Designing a small helical binder against a RelE/ParE family toxin

How does a small protein hold a surface that is greasy in the middle and charged around the edges? The target here is a type II toxin-antitoxin system toxin of the RelE/ParE family, from unclassified Candidatus Altiarchaeales. Its binding site combines oily strand residues with a rim of lysines, arginines and acids. A binder needs nonpolar side chains for the first and well-matched charges for the second, without crowding either. Everything said here about structure and binding comes from computational prediction, not from experiment.

Target sequence: MFTIIPGPGAKKFLKNLNKKIRERILNKIRGLSENPRPIGSIKVVGEKDTYRIRIGDYRVLYEIYYDREIILVAKIDRRDRIYG

Starting binder, 70 residues: QRERGAAAFEVFLEDGKNYLGDVARAIARDMRSGEIPSLERGRAIYEVALEAERRPPYLERLARRARLLQ

Co-folded model of the target and the binder:
């Protein structure tokens, strides 16, 4: 079972979110602890054990440290809505 | 309610004086509760956090690359 920690950017992003949206994102991220590569997770080409998932309007980039059973949530951002 | 393993992530959000301080405090709390079962485990978690703080440009490059793979 993997321990999940946020990187500094992800932590800052989550802290500034609306509480209800933050909880929805955290619930999905929490699932990575038992299933680090869920359906819909996309491997980032050219990087070791790095993946991306979509949660509603948000994208989550994370790294899996298999040898230490740790997942680092490296970045969270919102999908671009400016053009629409 | 105690969701300590994955929930260590959530505890980091409550006090934002500095990132590594928040991580250390969360690790210490989870070690007291038994969620983190050993000093060795706590150190491994802290070392991942330390690396993440020292390389923000790398993480930003990863995020840009991930967006291009949409």
């Amino acid at each position: 079972m993997f321990t999940i920690i946020p990187g500094p950017g992800a932590k800052k992003f989550l802290k500034n979110l609306n509480k209800k949206i933050r909880e929805r994102i955290l619930n999905k991220i929490r699932g990575l602890s038992e299933n680090p590569r869920p359906i819909g997770s996309i491997k980032v080409v050219g990087e070791k054990d790095t993946y991306r998932i979509r949660i509603g309007d948000y994208r989550v980039l994370y790294e899996i440290y298999y040898d230490r059973e740790i997942i680092l949530v490296a970045k969270i951002d919102r999908r671009d809505r400016i053009y629409g | 309610q105690r969701e300590r393993g994955a929930a260590a992530f959530e505890v980091f959000l409550e006090d934002g004086k500095n990132y590594l301080g928040d991580v250390a405090r969360a690790i210490a709390r989870d070690m007291r509760s038994g969620e983190i079962p050993s000093l060795e485990r706590g150190r491994a978690i802290y070392e991942v956090a330390l690396e993440a703080e020292r390389r923000p440009p790398y993480l930003e490059r990863l995020a840009r690359r991930a967006r291009l793979l949409q």

In the starting model, helix 1 of the binder lays Phe9 and Phe12 on the target's oily patch, including Ile5 and Pro6. Asp22 in helix 2 pairs with the target's Lys11. Helix 3 runs along the strands, with Ile45 and Val48 on nonpolar residues and Arg55 paired with the target's Glu63. This design is the first current lead, and each round changes whichever lead stands at the time.

Q: My supervisor asked me to check this, so I would be grateful for your help: is the R41V version a better binder than the current lead? Arg41, in helix 3, hydrogen-bonds to the target's Thr3 and to the backbone of its Arg68 and Glu69.

A: No, the two are predicted to be on par, so the lead stays. Val41 has no steady contact with the target. Elsewhere, binder Arg4 now rests on Met1 and binder Arg61 pairs with Glu47, which may offset the lost polar contacts.

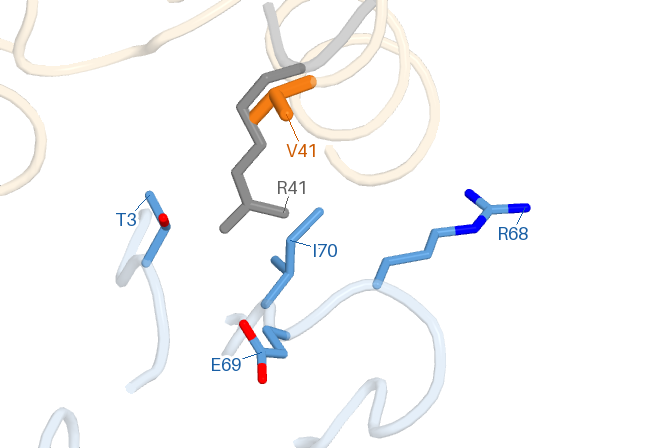
R41V, with the old side chain in gray, the new one in orange and the target's Thr3, Arg68, Glu69 and Ile70 in blue. The close-ups each come from a single predicted structure, whose polar contacts are dashed; only those that persist from model to model count as bonds in the text.

Q: Is Y58M expected to increase the affinity of the binder for the target? Tyr58, in helix 3, hydrogen-bonds to the target's Glu47.

A: No; no change is expected, and the lead stays. Met58 makes no steady contact, and the nearby salt bridge from binder Arg65 to Glu47 goes too. The contacts alone would suggest a cost, so they don't explain the tie.

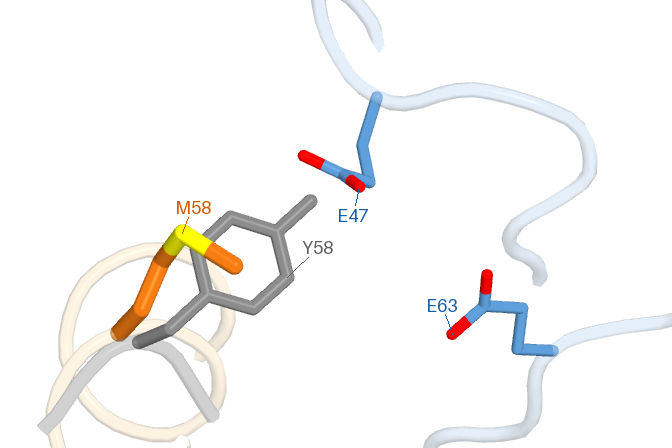
Y58M, shown with the target's Glu47 and Glu63.

Q: If R67D were the only difference from the current lead, would binding remain the same? Arg67, in helix 3, forms a salt bridge with the target's Asp77 but also lies against Arg59, a like charge.

A: Yes, it is predicted to remain about the same, and the lead is unchanged. Asp67 pairs with Arg59 and now sits near the like charge of Asp77. The mutation probably swaps one attraction and one repulsion for another such pair.

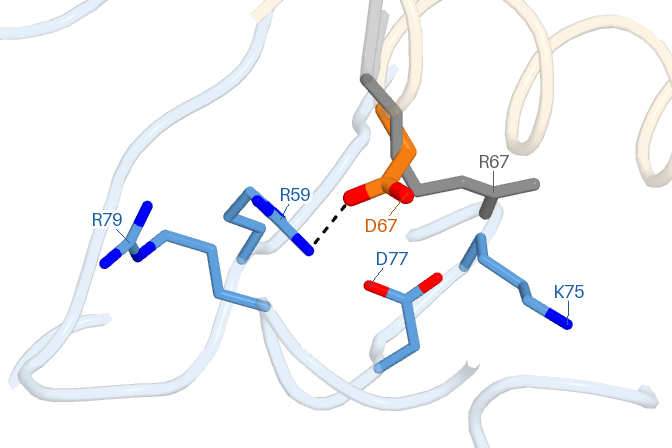
R67D, shown with the target's Arg59, Lys75, Asp77 and Arg79.

Q: Consider A52I. Does it raise, lower, or preserve binding to the target? Ala52, in helix 3, packs against the target's Leu72.

A: It is predicted to lower it, so the mutation is dropped. Ile52 still packs on Leu72, but contacts disappear elsewhere: binder Tyr19 with Lys11, Ile45 with Ile5, and Tyr58 with Glu47. The likely reason is size, with the bulkier side chain disturbing the fit around it.

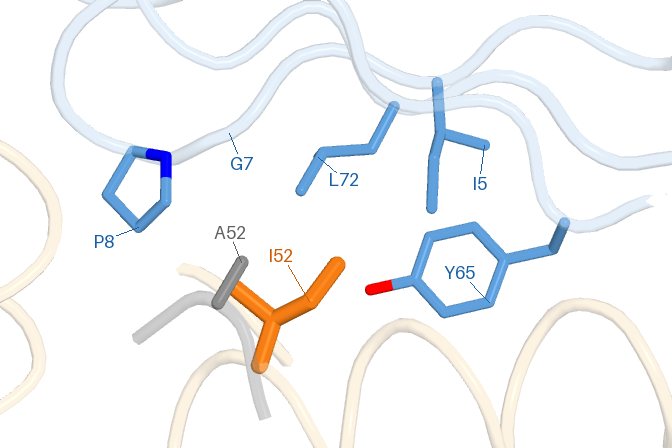
A52I, shown with the target's Ile5, Gly7, Pro8, Tyr65 and Leu72.

Q: My supervisor has another one to check: is the A44G version a better binder than the current lead? Ala44, in helix 3, only grazes the target's Arg68 and Ile70.

A: No, they are predicted to be on par, and the lead stays. Gly44 still brushes Ile70. The side chain removed is tiny and was doing little at the interface, which probably explains the tie.

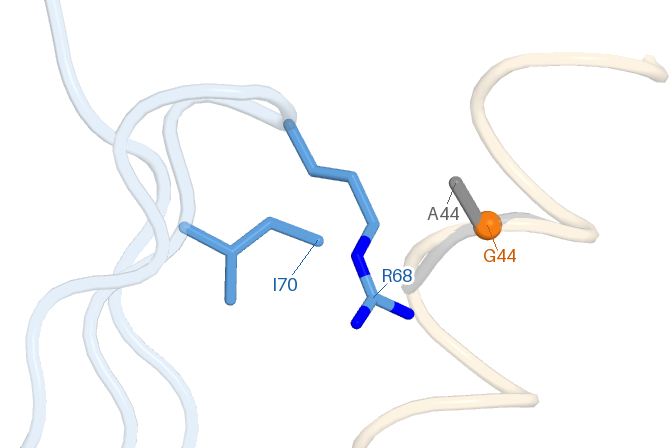
A44G, shown with the target's Arg68 and Ile70.

Q: Is F9W + Y19V + E51Q expected to increase the affinity of the binder? Phe9 sits deep in the oily patch, touching the target's Ile4, Ile5, Pro6, Leu14, Leu26, Ile29 and Val73. Tyr19, in helix 2, packs on Pro6 through Lys11 and hydrogen-bonds to the backbone of Pro6. Glu51, in helix 3, grazes Tyr65.

A: No; a decrease is expected, and the lead stays. Trp9 keeps only Ile4 and Ile29 and adds Arg30. Val19 keeps Pro8 and Lys11 but has no hydrogen bond, while Gln51 still makes only glancing contact. The larger Trp may fit the patch poorly, but the three mutations came together and their shares can't be separated.

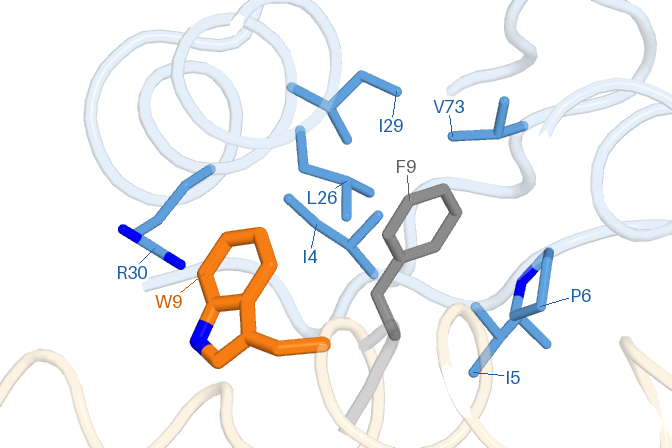
F9W, shown with the target's Ile4, Ile5, Pro6, Leu26, Ile29, Arg30 and Val73.

Q: If D15K + E51L + L69I were the only differences from the current lead, would binding remain the same? All three old residues touch the target lightly: Asp15, in a loop, near Lys15; Glu51 near Tyr65; and Leu69, in helix 3, near Arg52.

A: Yes, it is predicted to stay about the same, so the lead stands. Lys15 and Leu51 of the binder have no steady contact, and Ile69 brushes Val44 and Val45. Binder Glu60 gains a salt bridge with Lys75. With so little contact at stake, a tie is unsurprising.

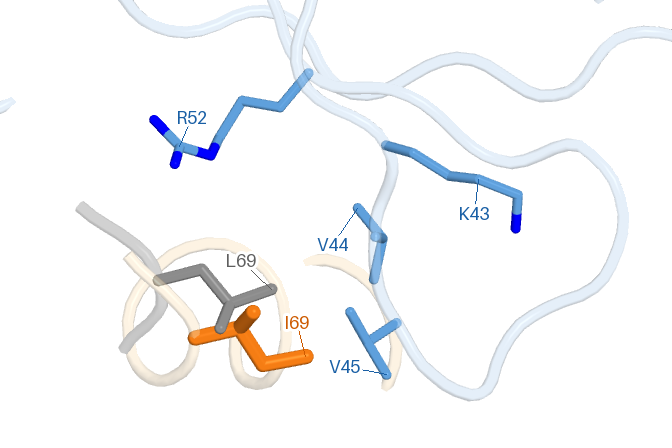
L69I, shown with the target's Lys43, Val44, Val45 and Arg52.

Q: Consider E14P. Does it raise, lower, or preserve binding? Glu14 sits in the loop after helix 1 and has no steady contact with the target.

A: It is predicted to raise it, and E14P joins the current lead. The backbone of Pro14 hydrogen-bonds to Lys11, and the whole pose shifts. Binder Val11 gains Ile4 and Leu26, while Phe9 gains Thr3 but gives up Ile4 and Pro6, and Ala6 leaves Arg30. With gains and losses so mixed, the contacts don't settle why it helps.

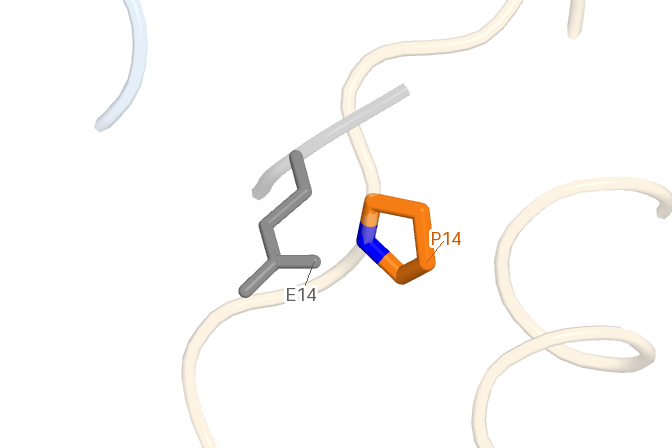
E14P, where no target residue is close enough to be drawn.

Q: Here is another to check for my supervisor: does D22F + L62F + Q70H make a better binder than the current lead? Asp22 forms a salt bridge with the target's Lys11. Leu62, in helix 3, packs on Glu47 and Leu61. Gln70, at the chain's end, grazes several residues, among them Arg52 and Arg59.

A: No, it is predicted to be a poorer binder, and the lead stays. Phe22 packs on Pro6 and Lys11 without the salt bridge, and Phe62 and His70 hold nothing steadily. The pose shifts, and binder Glu10 loses its pairing with Arg30. Losing the negative charge beside Lys11 may matter, but the round can't isolate it.

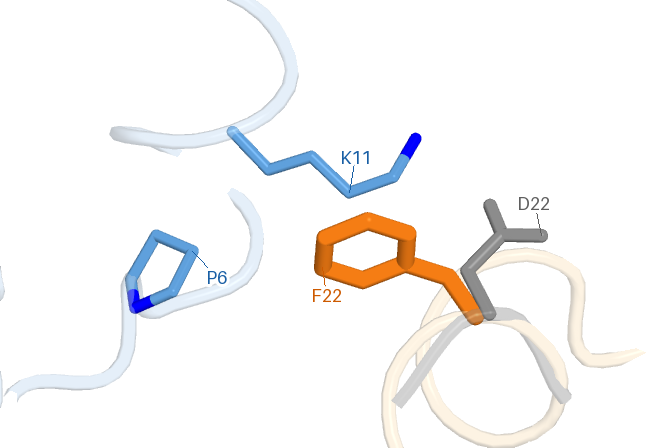
D22F, shown with the target's Pro6 and Lys11.

Q: Is A44N + I45Y + L62Y expected to increase affinity? Ala44 grazes the target's Ile70, Ile45 packs on Thr3, and Leu62 packs on Glu47 and Leu61.

A: No; a large decrease is expected, and the lead stays. The model no longer settles on a dependable placement, so there are no new contacts to interpret. Adding bulk and polarity at three places along one helix is a plausible cause, though no single mutation can be blamed.

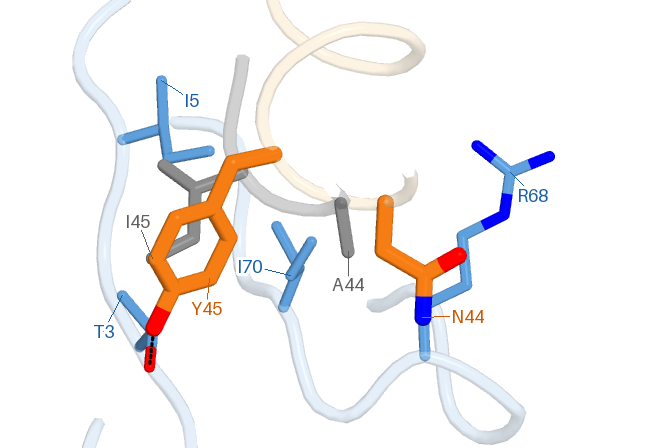
I45Y and A44N, shown with the target's Thr3, Ile5, Arg68 and Ile70.

Q: If F12Y were the only difference from the current lead, would binding remain the same? Phe12, in helix 1, packs on the target's Leu14, Arg22 and Leu26.

A: No, it is predicted to decrease, and Phe12 is kept. The pose shifts, Tyr12 merely brushes Lys11, and binder Val11 loses Ile4 and Leu26. Tyr is Phe with a polar hydroxyl added, which probably suits this oily spot less well.

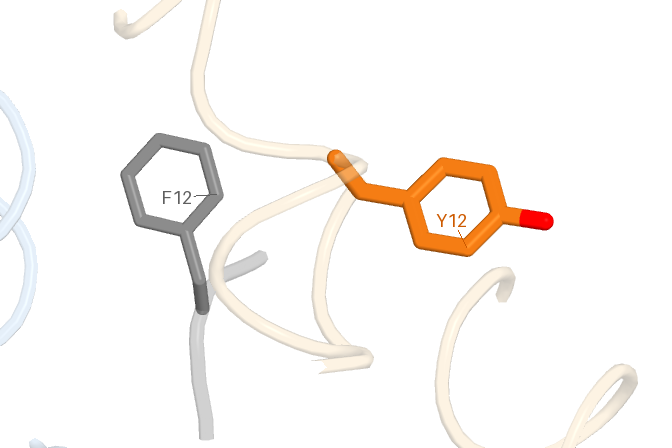
F12Y, with the old binder laid onto the new pose; no target residue is close enough to be drawn.

Q: Consider R55P. Does it raise, lower, or preserve binding? Arg55, in the middle of helix 3, hydrogen-bonds to the target's Tyr65.

A: It is predicted to lower it greatly, so the lead stays. The binder loses any reliable placement on the target, leaving no contacts to read. Proline has no charge and tends to disrupt helices, which would fit so large a loss.

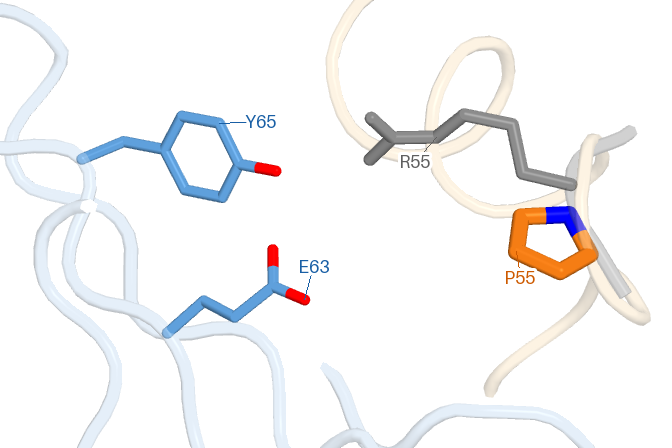
R55P, shown with the target's Glu63 and Tyr65.

Q: And is the P56R version, also on my supervisor's list, a better binder than the current lead? Pro56, next door in helix 3, has no steady contact with the target.

A: Yes, it is predicted to be the better binder, and P56R joins the lead. Arg56 packs on Pro8. In the shifted pose, binder Glu60 pairs with Lys75 and Tyr58 bonds to Glu47, although Phe9 leaves Ile5 and Glu10 loses Arg30. The longer side chain probably helps by reaching a surface that Pro56 left untouched.

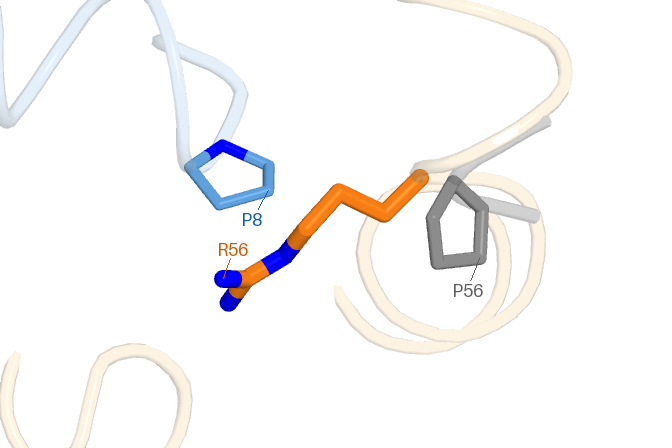
P56R, shown with the target's Pro8.

Q: Is E3R expected to increase the affinity of the binder? Glu3, near the start of helix 1, has no steady contact with the target.

A: No; no change is expected, and the lead stays. Arg3 forms a salt bridge with Glu23 but also comes close to Arg30, a like charge. The attraction and the repulsion may roughly cancel.

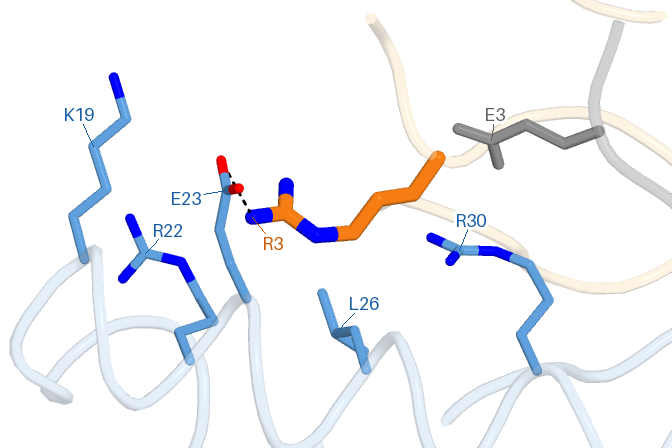
E3R, with the old binder laid onto the new pose and the target's Lys19, Arg22, Glu23, Leu26 and Arg30 drawn.

Q: If R55N were the only difference from the current lead, would binding remain the same? In this lead, Arg55 pairs with the target's Glu63 and hydrogen-bonds to Tyr65.

A: No, it is predicted to decrease, so Arg55 stays. Asn55 holds nothing steadily, and a new contact between binder Ile45 and Ile70 doesn't make up for it. Asn is polar but shorter and uncharged, so it probably can't replace the pairing with Glu63.

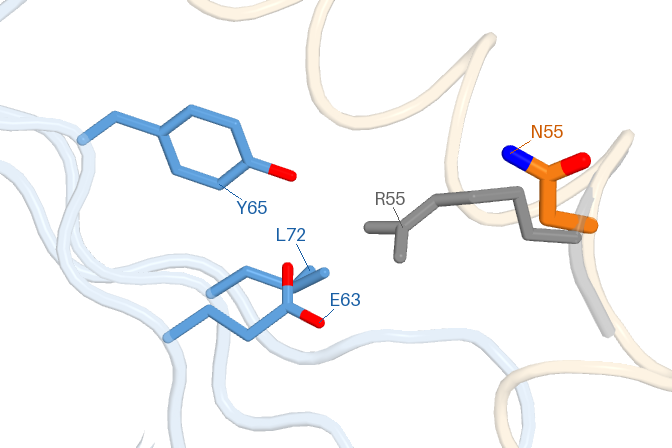
R55N, shown with the target's Glu63, Tyr65 and Leu72.

Q: Consider V48L + Y58R + L69F. Do they raise, lower, or preserve binding? Val48 packs on the target's Tyr65, Ile70 and Leu72, Tyr58 hydrogen-bonds to Glu47, and Leu69 grazes Arg52.

A: They are predicted to lower it, and the lead stays. Leu48 gains Ile5 but loses Leu72, Arg58 touches nothing steadily, and Phe69 packs on Arg52. Binder Tyr19, Leu59 and Glu60 each lose a contact. Y58M gave up the same hydrogen bond without a predicted cost, so that loss alone is a weak explanation; the round can't say more.

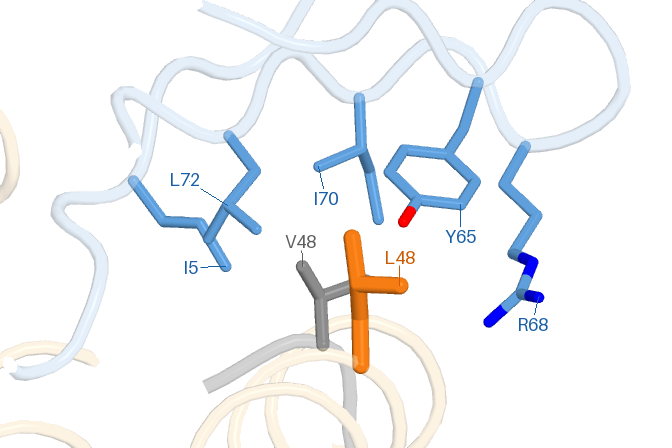
V48L, shown with the target's Ile5, Tyr65, Arg68, Ile70 and Leu72.

Q: One more for my supervisor: is the G5L + D30L + L69Q version a better binder than the current lead? Gly5, in helix 1, grazes the target's Ser33, Asp30, in helix 2, has no steady contact, and Leu69 grazes Arg52.

A: Yes, it is predicted to be the better binder, and all three mutations join the lead. Leu5 packs on Met1, Gln69 hydrogen-bonds to the backbone of Val45, and Leu30 still touches nothing steadily. Phe9 regains Ile5 and Glu10 regains Arg30. Leu5 and Gln69 both add contacts, but the credit can't be divided.

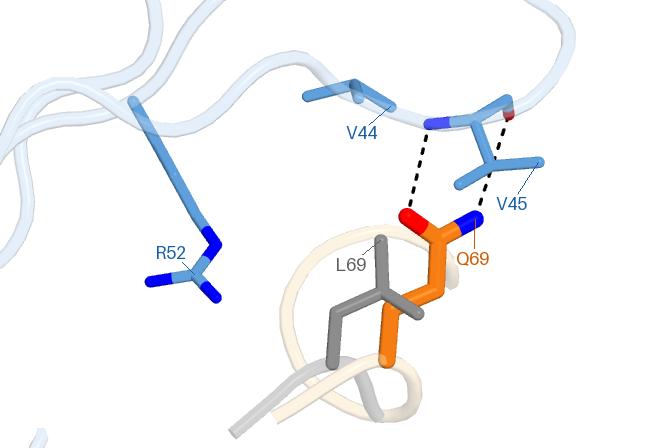
L69Q, shown with the target's Val44, Val45 and Arg52.

This last lead is the best design overall, and it is predicted to be far better than the start. It carries G5L + E14P + D30L + P56R + L69Q.

Final binder: QRERLAAAFEVFLPDGKNYLGDVARAIARLMRSGEIPSLERGRAIYEVALEAERRRPYLERLARRARLQQ

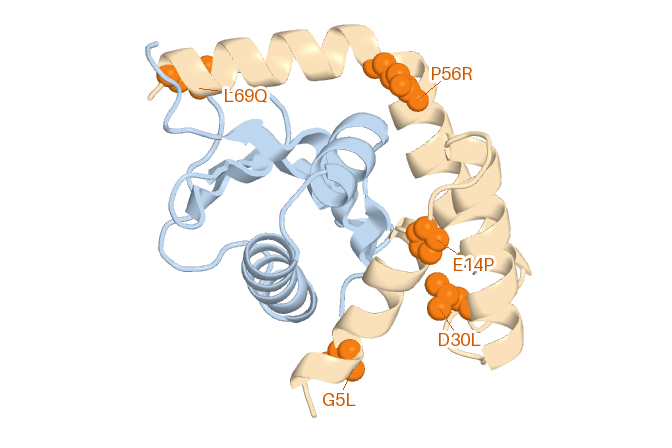
The whole final complex, with the target in pale blue, the binder in pale orange and the side chains that differ from the start as orange spheres.

What does this target want from a binder? The predictions favor a nonpolar aromatic at position 12, where even an added hydroxyl costs binding, and a small residue at 52, beside Leu72. They favor Arg at 55, facing Glu63 and Tyr65; neither Asn nor Pro replaces it. Arg at 56, reaching Pro8, and Pro at 14 are each favored on their own evidence, though the benefit of Pro14 remains unexplained.

Other lessons are less certain because the mutations came in groups. Phe9, Ile45 and Val48 cover the oily patch in the final model, and Asp22 pairs with Lys11; each was changed only in groups that did worse, so keeping them is the cautious choice. Leu5 and Gln69 look useful but share their credit. Positions 3, 41, 58 and 67 each tolerate at least one replacement, and 44 accepts Gly. What to avoid is extra bulk at 52, proline within helix 3 at 55, and the loss of a charge that has a clear partner and nothing to replace it.